# Designing a minibinder against ribosomal silencing factor RsfS

The target was ribosomal silencing factor RsfS from an unclassified Geomicrobium.

Target sequence: MNNKELLKVAVQAADGKNAQNLMALDMKGISILADYFIIGHGGSVKQVQAIANEVKSMAEKAGAEVKRMEGYQEGRWVLVDLGDVVAHIFHEEDRLYYNIEKLWGEADQVEISQMLA

Starting binder: GMSKEEIIEEFLEEFGKKAEKGKLDEEEIHVILKKELKMLFYKLGIDDDEEEIERLIRRFIERYRRRR

Predicted complex (target, then binder):
């Protein structure tokens, strides 16, 4: 499975659990941690946990290995490391506080509307 | 190629540029860098050593504070 296919799986999984303000960033040449980030949030700890679990579950079903899931228990900022793709699932308050997408403002956004249709 | 230690130092240097651009405070640096170093360690095949990661973060913050 190539990195673009993995990105689509992760985006569709997060969307399937109603991740809000979902976006994707092209990280190639910007970070050695991944080719793509996805960023989204939930309105509660339970929703954040549900989104993160769905991303993990759907990636595993598609044949990817989940490398690491960090911050799940707290449900405030969960990292789901799929290797070429990393999902950043925030509680909405933490997303506002960190404003993390500005941290990677030099990254091009990846068009994901076709992945959601 | 680069040693694991060289890769970590280059990563920290790039993080410093990002932190400066984003005007991150020290608490934000600690939280973000810990998550990123854990991912980096895994990618490099380095054991998830919490004490070593914390040591790297403290050293980074001391250097970052001093340059400001």
């Amino acid at each position: 499975m190539n990195n673009k296919e993995l990105l689509k799986v992760a985006v569709q999984a997060a969307d399937g659990k109603n991740a809000q303000n979902l976006m994707a960033l092209d990280m190639k040449g910007i970070s050695i941690l991944a080719d793509y980030f996805i960023i989204g949030h939930g309105g509660s700890v339970k929703q954040v946990q549900a989104i993160a679990n769905e991303v993990k579950s759907m990636a595993e079903k598609a044949g990817a290995e989940v490398k690491r899931m960090e911050g799940y228990q707290e449900g405030r900022w969960v990292l789901v490391d799929l290797g070429d793709v990393v999902a950043h699932i925030f509680h909405e308050e933490d997303r506002l506080y960190y404003n993390i997408e500005k941290l990677w403002g030099e990254a091009d956004q990846v068009e994901i509307s076709q992945m959601l249709a | 190629g680069m040693s694991k230690e060289e890769i970590i130092e280059e990563f920290l240097e790039e993080f410093g540029k990002k932190a400066e651009k984003g005007k991150l405070d020290e608490e934000e640096i600690h939280v973000i860098l810990k998550k990123e170093l854990k991912m980096l360690f895994y990618k490099l095949g380095i054991d998830d050593d919490e004490e070593e990661i914390e040591r790297l973060i403290r050293r980074f913050i001391e250097r970052y504070r001093r340059r400001r």

All structures and outcomes here are predictions from a structural model, and none was measured.

## D25->W + E28->Y

The binder's loop residue D25 only grazed target Y97, while E28, in helix 2, lay against target Y97 and Y98. The predicted affinity with D25->W + E28->Y fell far below that of the parent, the starting design, which was kept.

Y28 retained both tyrosine contacts and hydrogen-bonded to Y97, but W25 found no lasting partner. Two bulky aromatics may have been hard to accommodate here, though neither could be blamed individually.

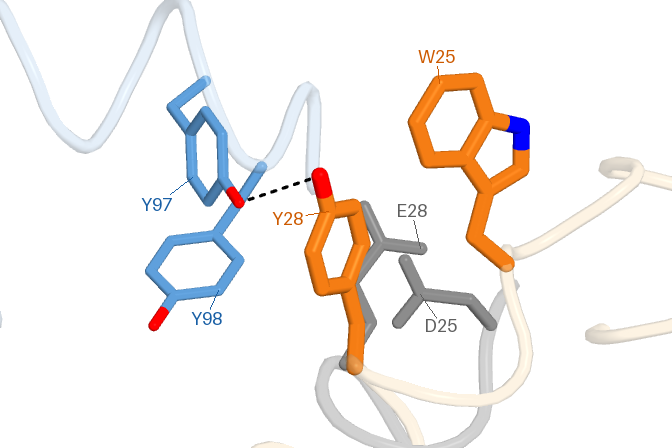
E28->Y and D25->W near target Y97 and Y98, with old side chains in gray, new ones in orange and target residues in blue. Throughout, dashed lines are the polar contacts of just the one model drawn; the text follows the consensus of the predictions, so the two can differ.

## G22->I + M39->L

Binder G22, in helix 1, had no regular partner, and M39, in helix 2, rested on target L33, L79 and V86. Predicted binding under G22->I + M39->L was improved, and this variant became the parent.

I22 reached target K102 and L103, while L39 kept the methionine's partners and added D81. Isoleucine probably buried greasy surface that glycine could not cover, and leucine offered similar bulk to methionine with less flexibility. The credit could not be divided between them.

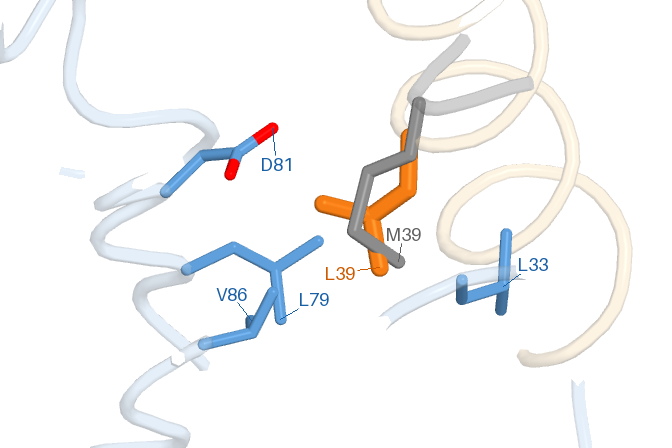
M39->L with target L33, L79, D81 and V86.

## E36->Y

In binder helix 2, E36 touched only target L33. The E36->Y variant was predicted to be a stronger binder than the parent, and it was carried forward.

Y36 kept L33, extended to target H88 and W104, and hydrogen-bonded to W104. Binder F15 also picked up target L103, and binder K43 formed a salt bridge with target D81. A carboxylate is costly to bury among hydrophobic and aromatic groups, so tyrosine likely suited this spot by supplying a ring for packing along with a polar tip.

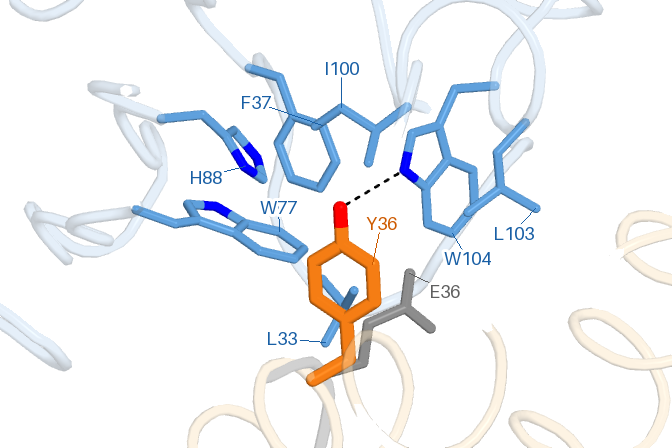
E36->Y with target L33, F37, W77, H88, I100, L103 and W104.

## L39->W

Binder L39 now sat against target L33, D81 and V86. The L39->W substitution reduced predicted affinity and was dropped.

W39 added target E70 and L79 and a hydrogen bond to D81. However, binder K38 lost its salt bridge to target E70, binder E28 left target Y97, and helix 1 gained contacts with target S31 and I32. The large indole may have pushed the binder into a less favorable seating, despite touching more of the target itself.

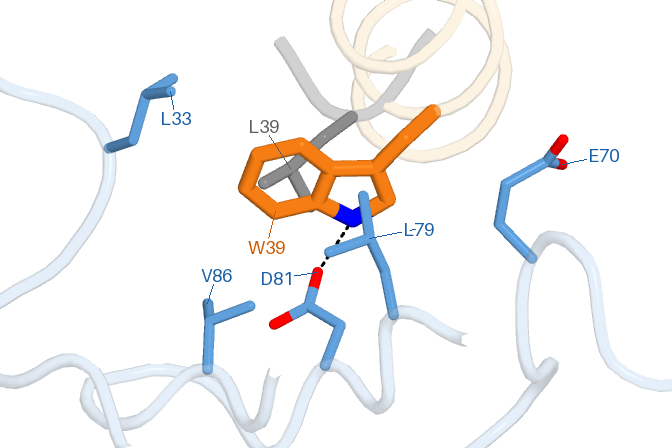
L39->W with target L33, E70, L79, D81 and V86.

## V31->Y

V31, in binder helix 2, nestled against target W77 and Y98. The modelled affinity conferred by V31->Y trailed that of the parent, so valine stayed.

Y31 found only the same partners. Helix 1 again picked up target S31 and I32, while the binder's K18, E28 and K35 lost contacts with target E106, Y97 and L79, respectively. The space beside the target's rings probably suited a compact side chain better.

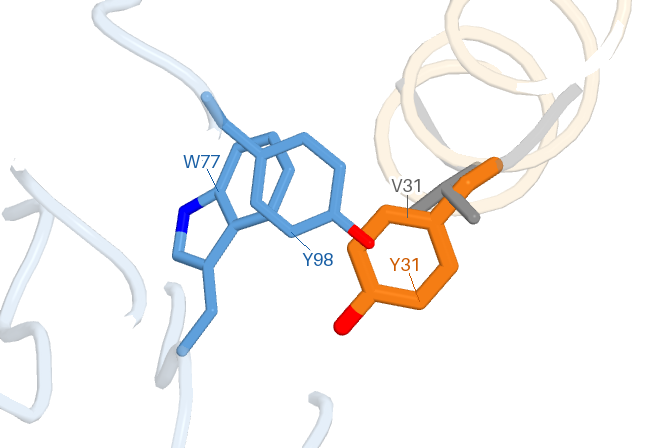
V31->Y with target W77 and Y98.

## I7->M + L39->A

Binder I7, in helix 1, just brushed target I32, and L39 contacted target L33, D81 and V86. Computed binding under I7->M + L39->A was preserved, and the parent was retained.

M7 remained marginal, and A39 hardly reached L33 and D81. Binder Y36 gained target L79, perhaps offsetting the lost packing. Position 39 seemed to tolerate shrinking better than enlargement.

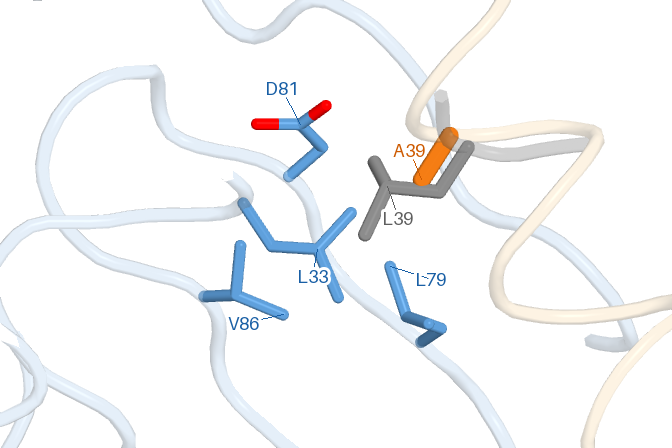
L39->A with target L33, L79, D81 and V86.

## K35->L + Y42->I

Both positions were in binder helix 2. K35 lay along target W77 and L79 and hydrogen-bonded to the W77 backbone, while Y42 leaned on target K67. The K35->L + Y42->I variant was an equivalent binder in the model and was not adopted.

L35 kept the packing without the hydrogen bond, and I42 met target R68 instead of K67. Binder K43 lost its salt bridge to target D81. Leucine could plausibly stand in for the hydrocarbon part of lysine, although the paired changes might have masked each other.

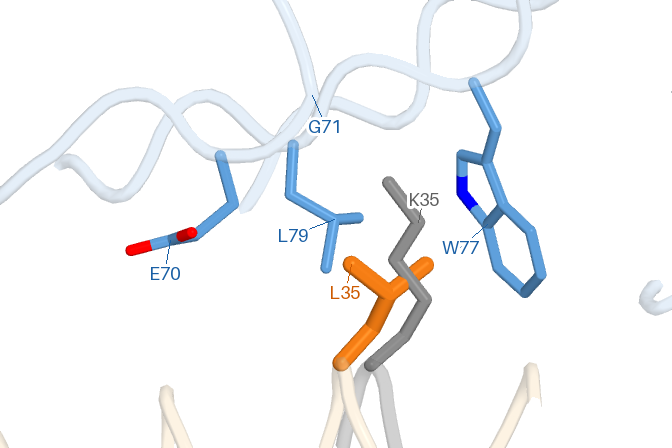
K35->L with target E70, G71, W77 and L79.

## F15->M + E28->D

F15, in binder helix 1, touched target L103, and binder E28 touched target Y97. The F15->M + E28->D pair lowered predicted affinity and was discarded.

M15 reached both L103 and W104, and D28 stayed on Y97 with an added hydrogen bond, so the contacts did not explain the loss. Trading a rigid ring for a flexible chain could have contributed, as could aspartate's poor helix propensity.

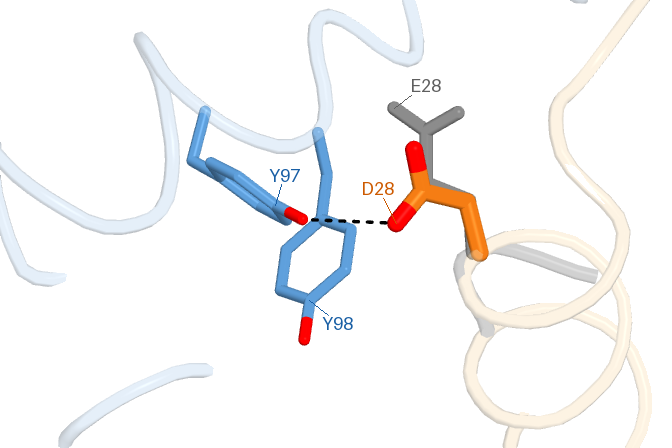
E28->D with target Y97 and Y98.

## Y42->V + D48->V

Binder Y42 rested on target K67, and D48, in the loop after helix 2, formed a salt bridge with target R68. The predicted affinity with Y42->V + D48->V exceeded that of the parent, and this variant took its place.

V42 still touched K67, and V48 lay against R68. Binder L39 exchanged target L33 for L79, and binder K43 lost its bridge to target D81. Exposed salt bridges often contribute little, and the valines may have done better by covering the hydrocarbon stems of lysine and arginine. Neither change was tested alone.

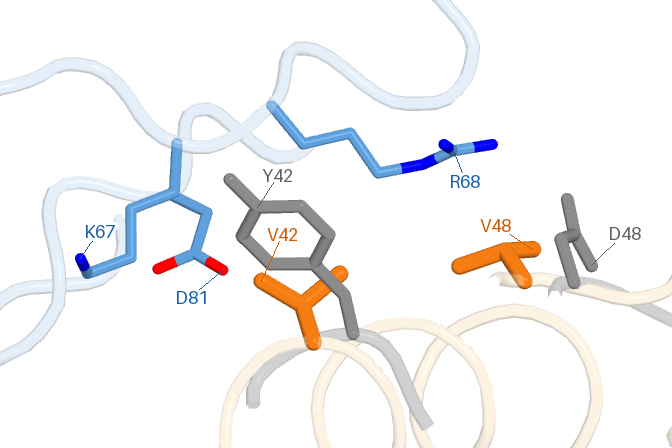
Y42->V and D48->V with target K67, R68 and D81.

## K18->L + K35->N

K18, in binder helix 1, touched target W104 and formed a salt bridge with target E106. Binder K35 contacted target W77 and L79, with a hydrogen bond to the W77 backbone. Under K18->L + K35->N, expected binding was about the same, so both lysines stayed.

L18 gave up the salt bridge but touched target L103 as well as W104. N35 kept its packing and lost the hydrogen bond, again suggesting that this bond was dispensable.

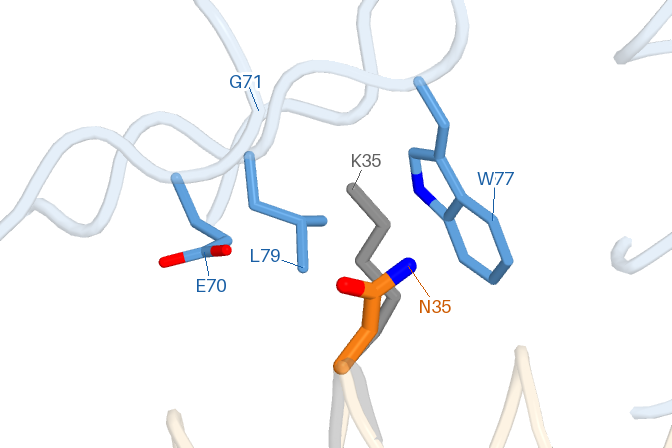
K35->N with target E70, G71, W77 and L79.

## K18->L

Here the binder lysine that contacted target W104 and E106 was changed alone. The K18->L variant was predicted to bind about as well as the parent, which was kept.

L18 again lay against target L103 and W104. The extra hydrophobic contact apparently made up for the lost salt bridge, or else neither mattered much.

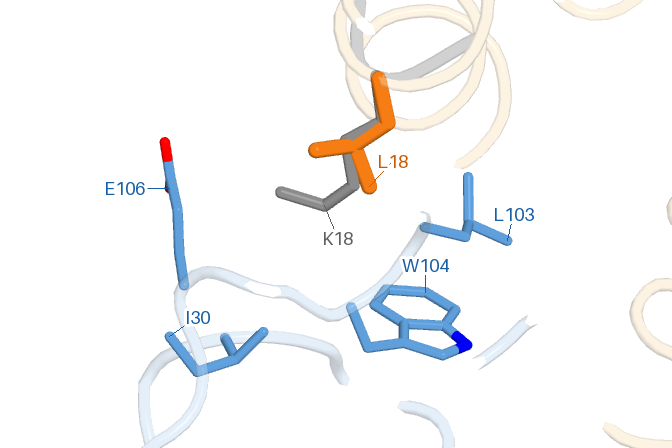
K18->L with target I30, L103, W104 and E106.

## E14->P + A19->D

Within binder helix 1, E14 had no consistent partner and A19 lightly touched target L103. The E14->P + A19->D pair sharply reduced predicted affinity and was rejected.

Neither new residue engaged the target. Binder F15 moved from target L103 to W104, and binder K21 lost its salt bridge to target E106. Proline lacks the backbone NH needed within a helix, and aspartate put a charge near a hydrophobic patch. Either could have disturbed how helix 1 sat.

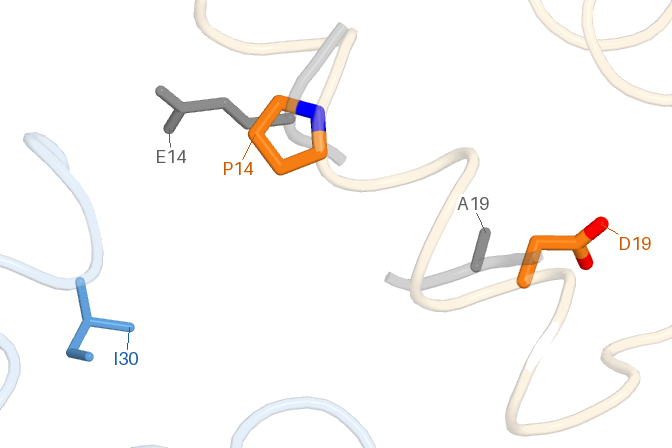
A19->D and E14->P with target I30.

## K18->L + E28->Q

Binder K18 contacted target W104 and E106, and binder E28 lay on target Y97. The modelled affinity conferred by K18->L + E28->Q matched the parent's, and neither change was kept.

L18 touched only W104. Q28 contacted target Y97 and Y98 and hydrogen-bonded to the Y97 backbone. Since K18->L was neutral alone, position 28 probably did not need its charge, at least when side-chain length was maintained.

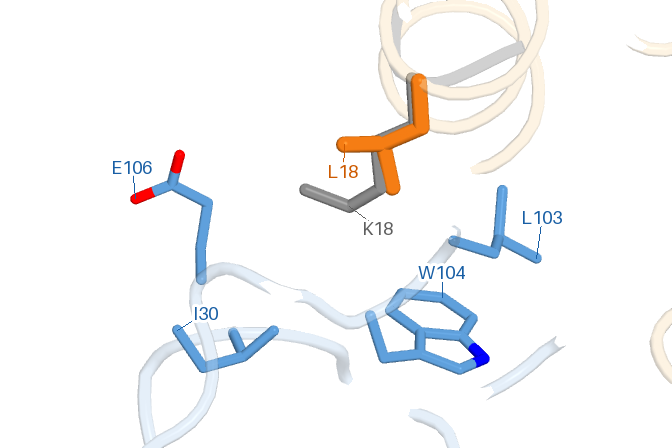
K18->L with target I30, L103, W104 and E106.

## E54->D

E54, in binder helix 3, made no persistent contact with the target. Predicted binding under E54->D was unchanged, and the parent stood.

D54 was equally uninvolved, as would be expected for a conservative swap away from the interface.

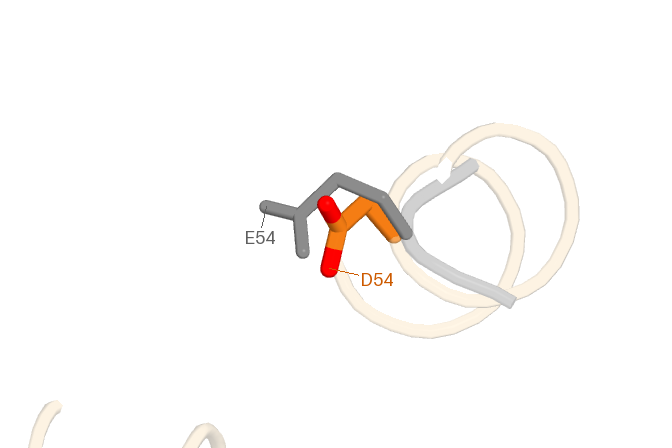
E54->D, with no target residue close enough to draw.

## E14->Q + K18->L

Binder E14 lacked a regular partner, whereas K18 met target W104 and E106. The E14->Q + K18->L variant was computed to be an equivalent binder and was set aside.

Q14 hydrogen-bonded to the backbone of target I30, and L18 touched target L103 and W104. A hydrogen bond at the rim competes with water, which may be why it brought no evident benefit.

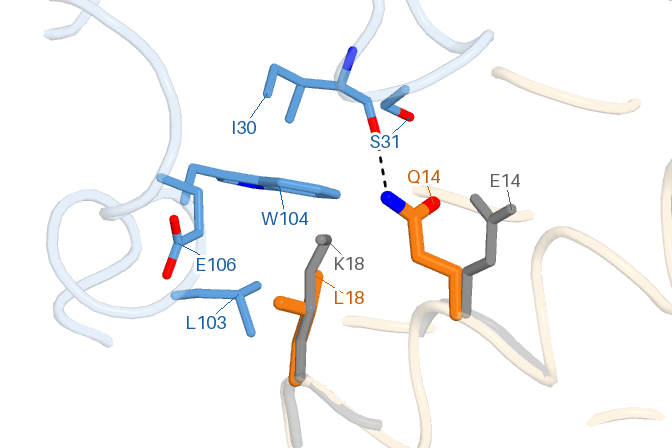
K18->L and E14->Q with target I30, S31, L103, W104 and E106.

## D25->T + E54->D

Neither the binder's loop residue D25 nor E54 in helix 3 engaged the target in this parent. The D25->T + E54->D pair was neutral for predicted affinity and was not carried forward.

Both replacements stayed clear of the target. A small polar residue seemed sufficient at position 25.

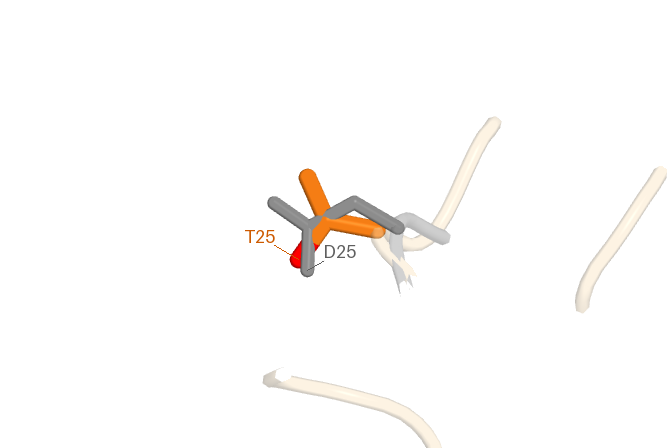
D25->T, with no target residue near enough to show.

## K23->G

Binder K23, in the loop after helix 1, had no stable target contact. The expected affinity with K23->G was level with the parent's, so lysine remained.

G23 made no contact either, and the loop apparently tolerated the extra flexibility.

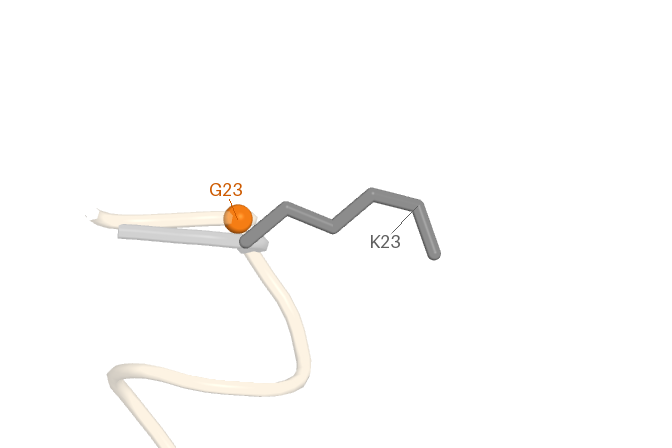
K23->G, with no target residue within drawing range.

## E9->Q + D25->T

Binder E9, in helix 1, and the loop residue D25 both lacked target partners. Modelled binding under E9->Q + D25->T was preserved, and the parent stayed.

Neither Q9 nor T25 gained a partner, so these two negative charges probably mattered little to the interface.

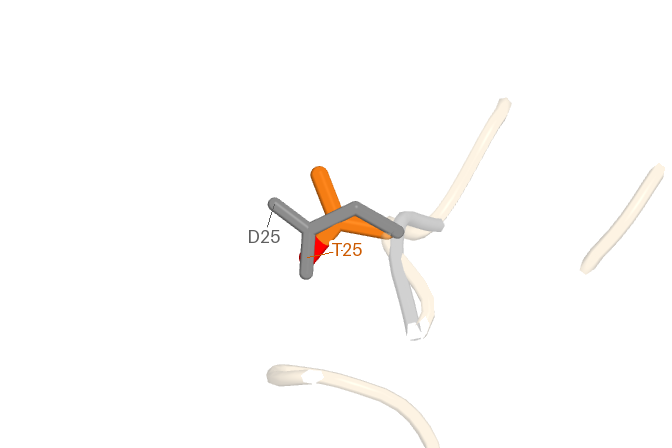
D25->T, with no target residue nearby to display.

## K18->L + I61->V

Binder K18 contacted target W104 and E106, while I61, in helix 3, did not engage the target. The K18->L + I61->V variant was predicted to bind much like the parent and was not adopted.

L18 once more touched target L103 and W104, and V61 made no target contact. Trimming a methyl group from helix 3 appeared harmless.

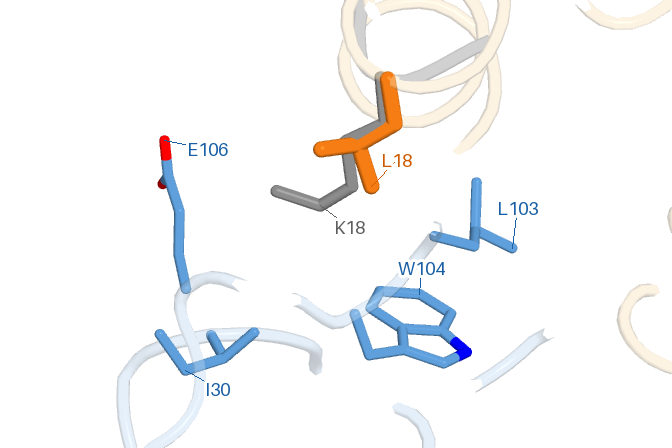
K18->L with target I30, L103, W104 and E106.

## The final design

The best design carried G22->I + E36->Y + M39->L + Y42->V + D48->V. It was predicted to bind far better than the starting design, and its interface was modelled with confidence.

Final binder: GMSKEEIIEEFLEEFGKKAEKIKLDEEEIHVILKKYLKLLFVKLGIDVDEEEIERLIRRFIERYRRRR

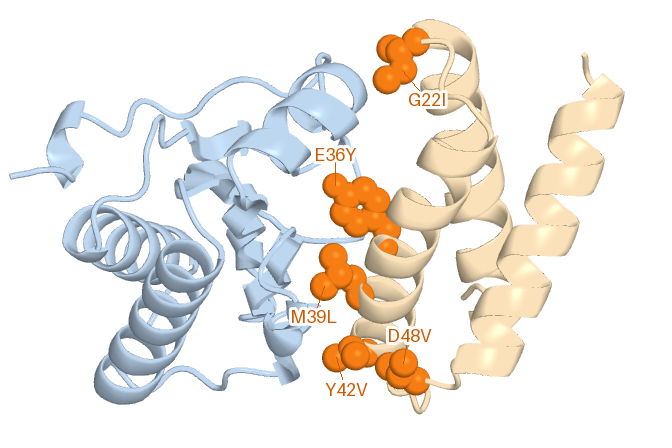
The whole final complex, with the target in pale blue, the binder in pale orange and side chains that differ from the start as orange spheres.

## What the predictions favor against RsfS

The predictions favored a largely hydrophobic interface centered on binder helix 2. The clearest preference, and the only gain isolated by a single change, was tyrosine at 36, which ended up against target L33, F37, H88 and W104 with a hydrogen bond to W104. Around it, binder V31 and I32 covered target W77 and Y98, and L39 covered target L79, D81 and V86.

In helix 1, the favored design placed F11 on target L33, F15 on target L103, and I22 on target K102 and L103. At the other end of the site, it set valines at 42 and 48 against target K67 and R68. The gains involving positions 22, 39, 42 and 48 came in pairs, so their individual value remained uncertain.

Polar contacts were more negotiable. The model accepted lysine or leucine at binder position 18, lysine, leucine or asparagine at 35, and glutamate or glutamine at 28. Extra hydrogen bonds did not reliably improve predicted binding, and mild changes away from the interface made little difference.

The predictions argued against large aromatics at binder positions 31 and 39. They also disfavored methionine at 15 with aspartate at 28 and, most strongly, both the aromatic pair at 25 and 28 and the combination of proline at 14 with aspartate at 19.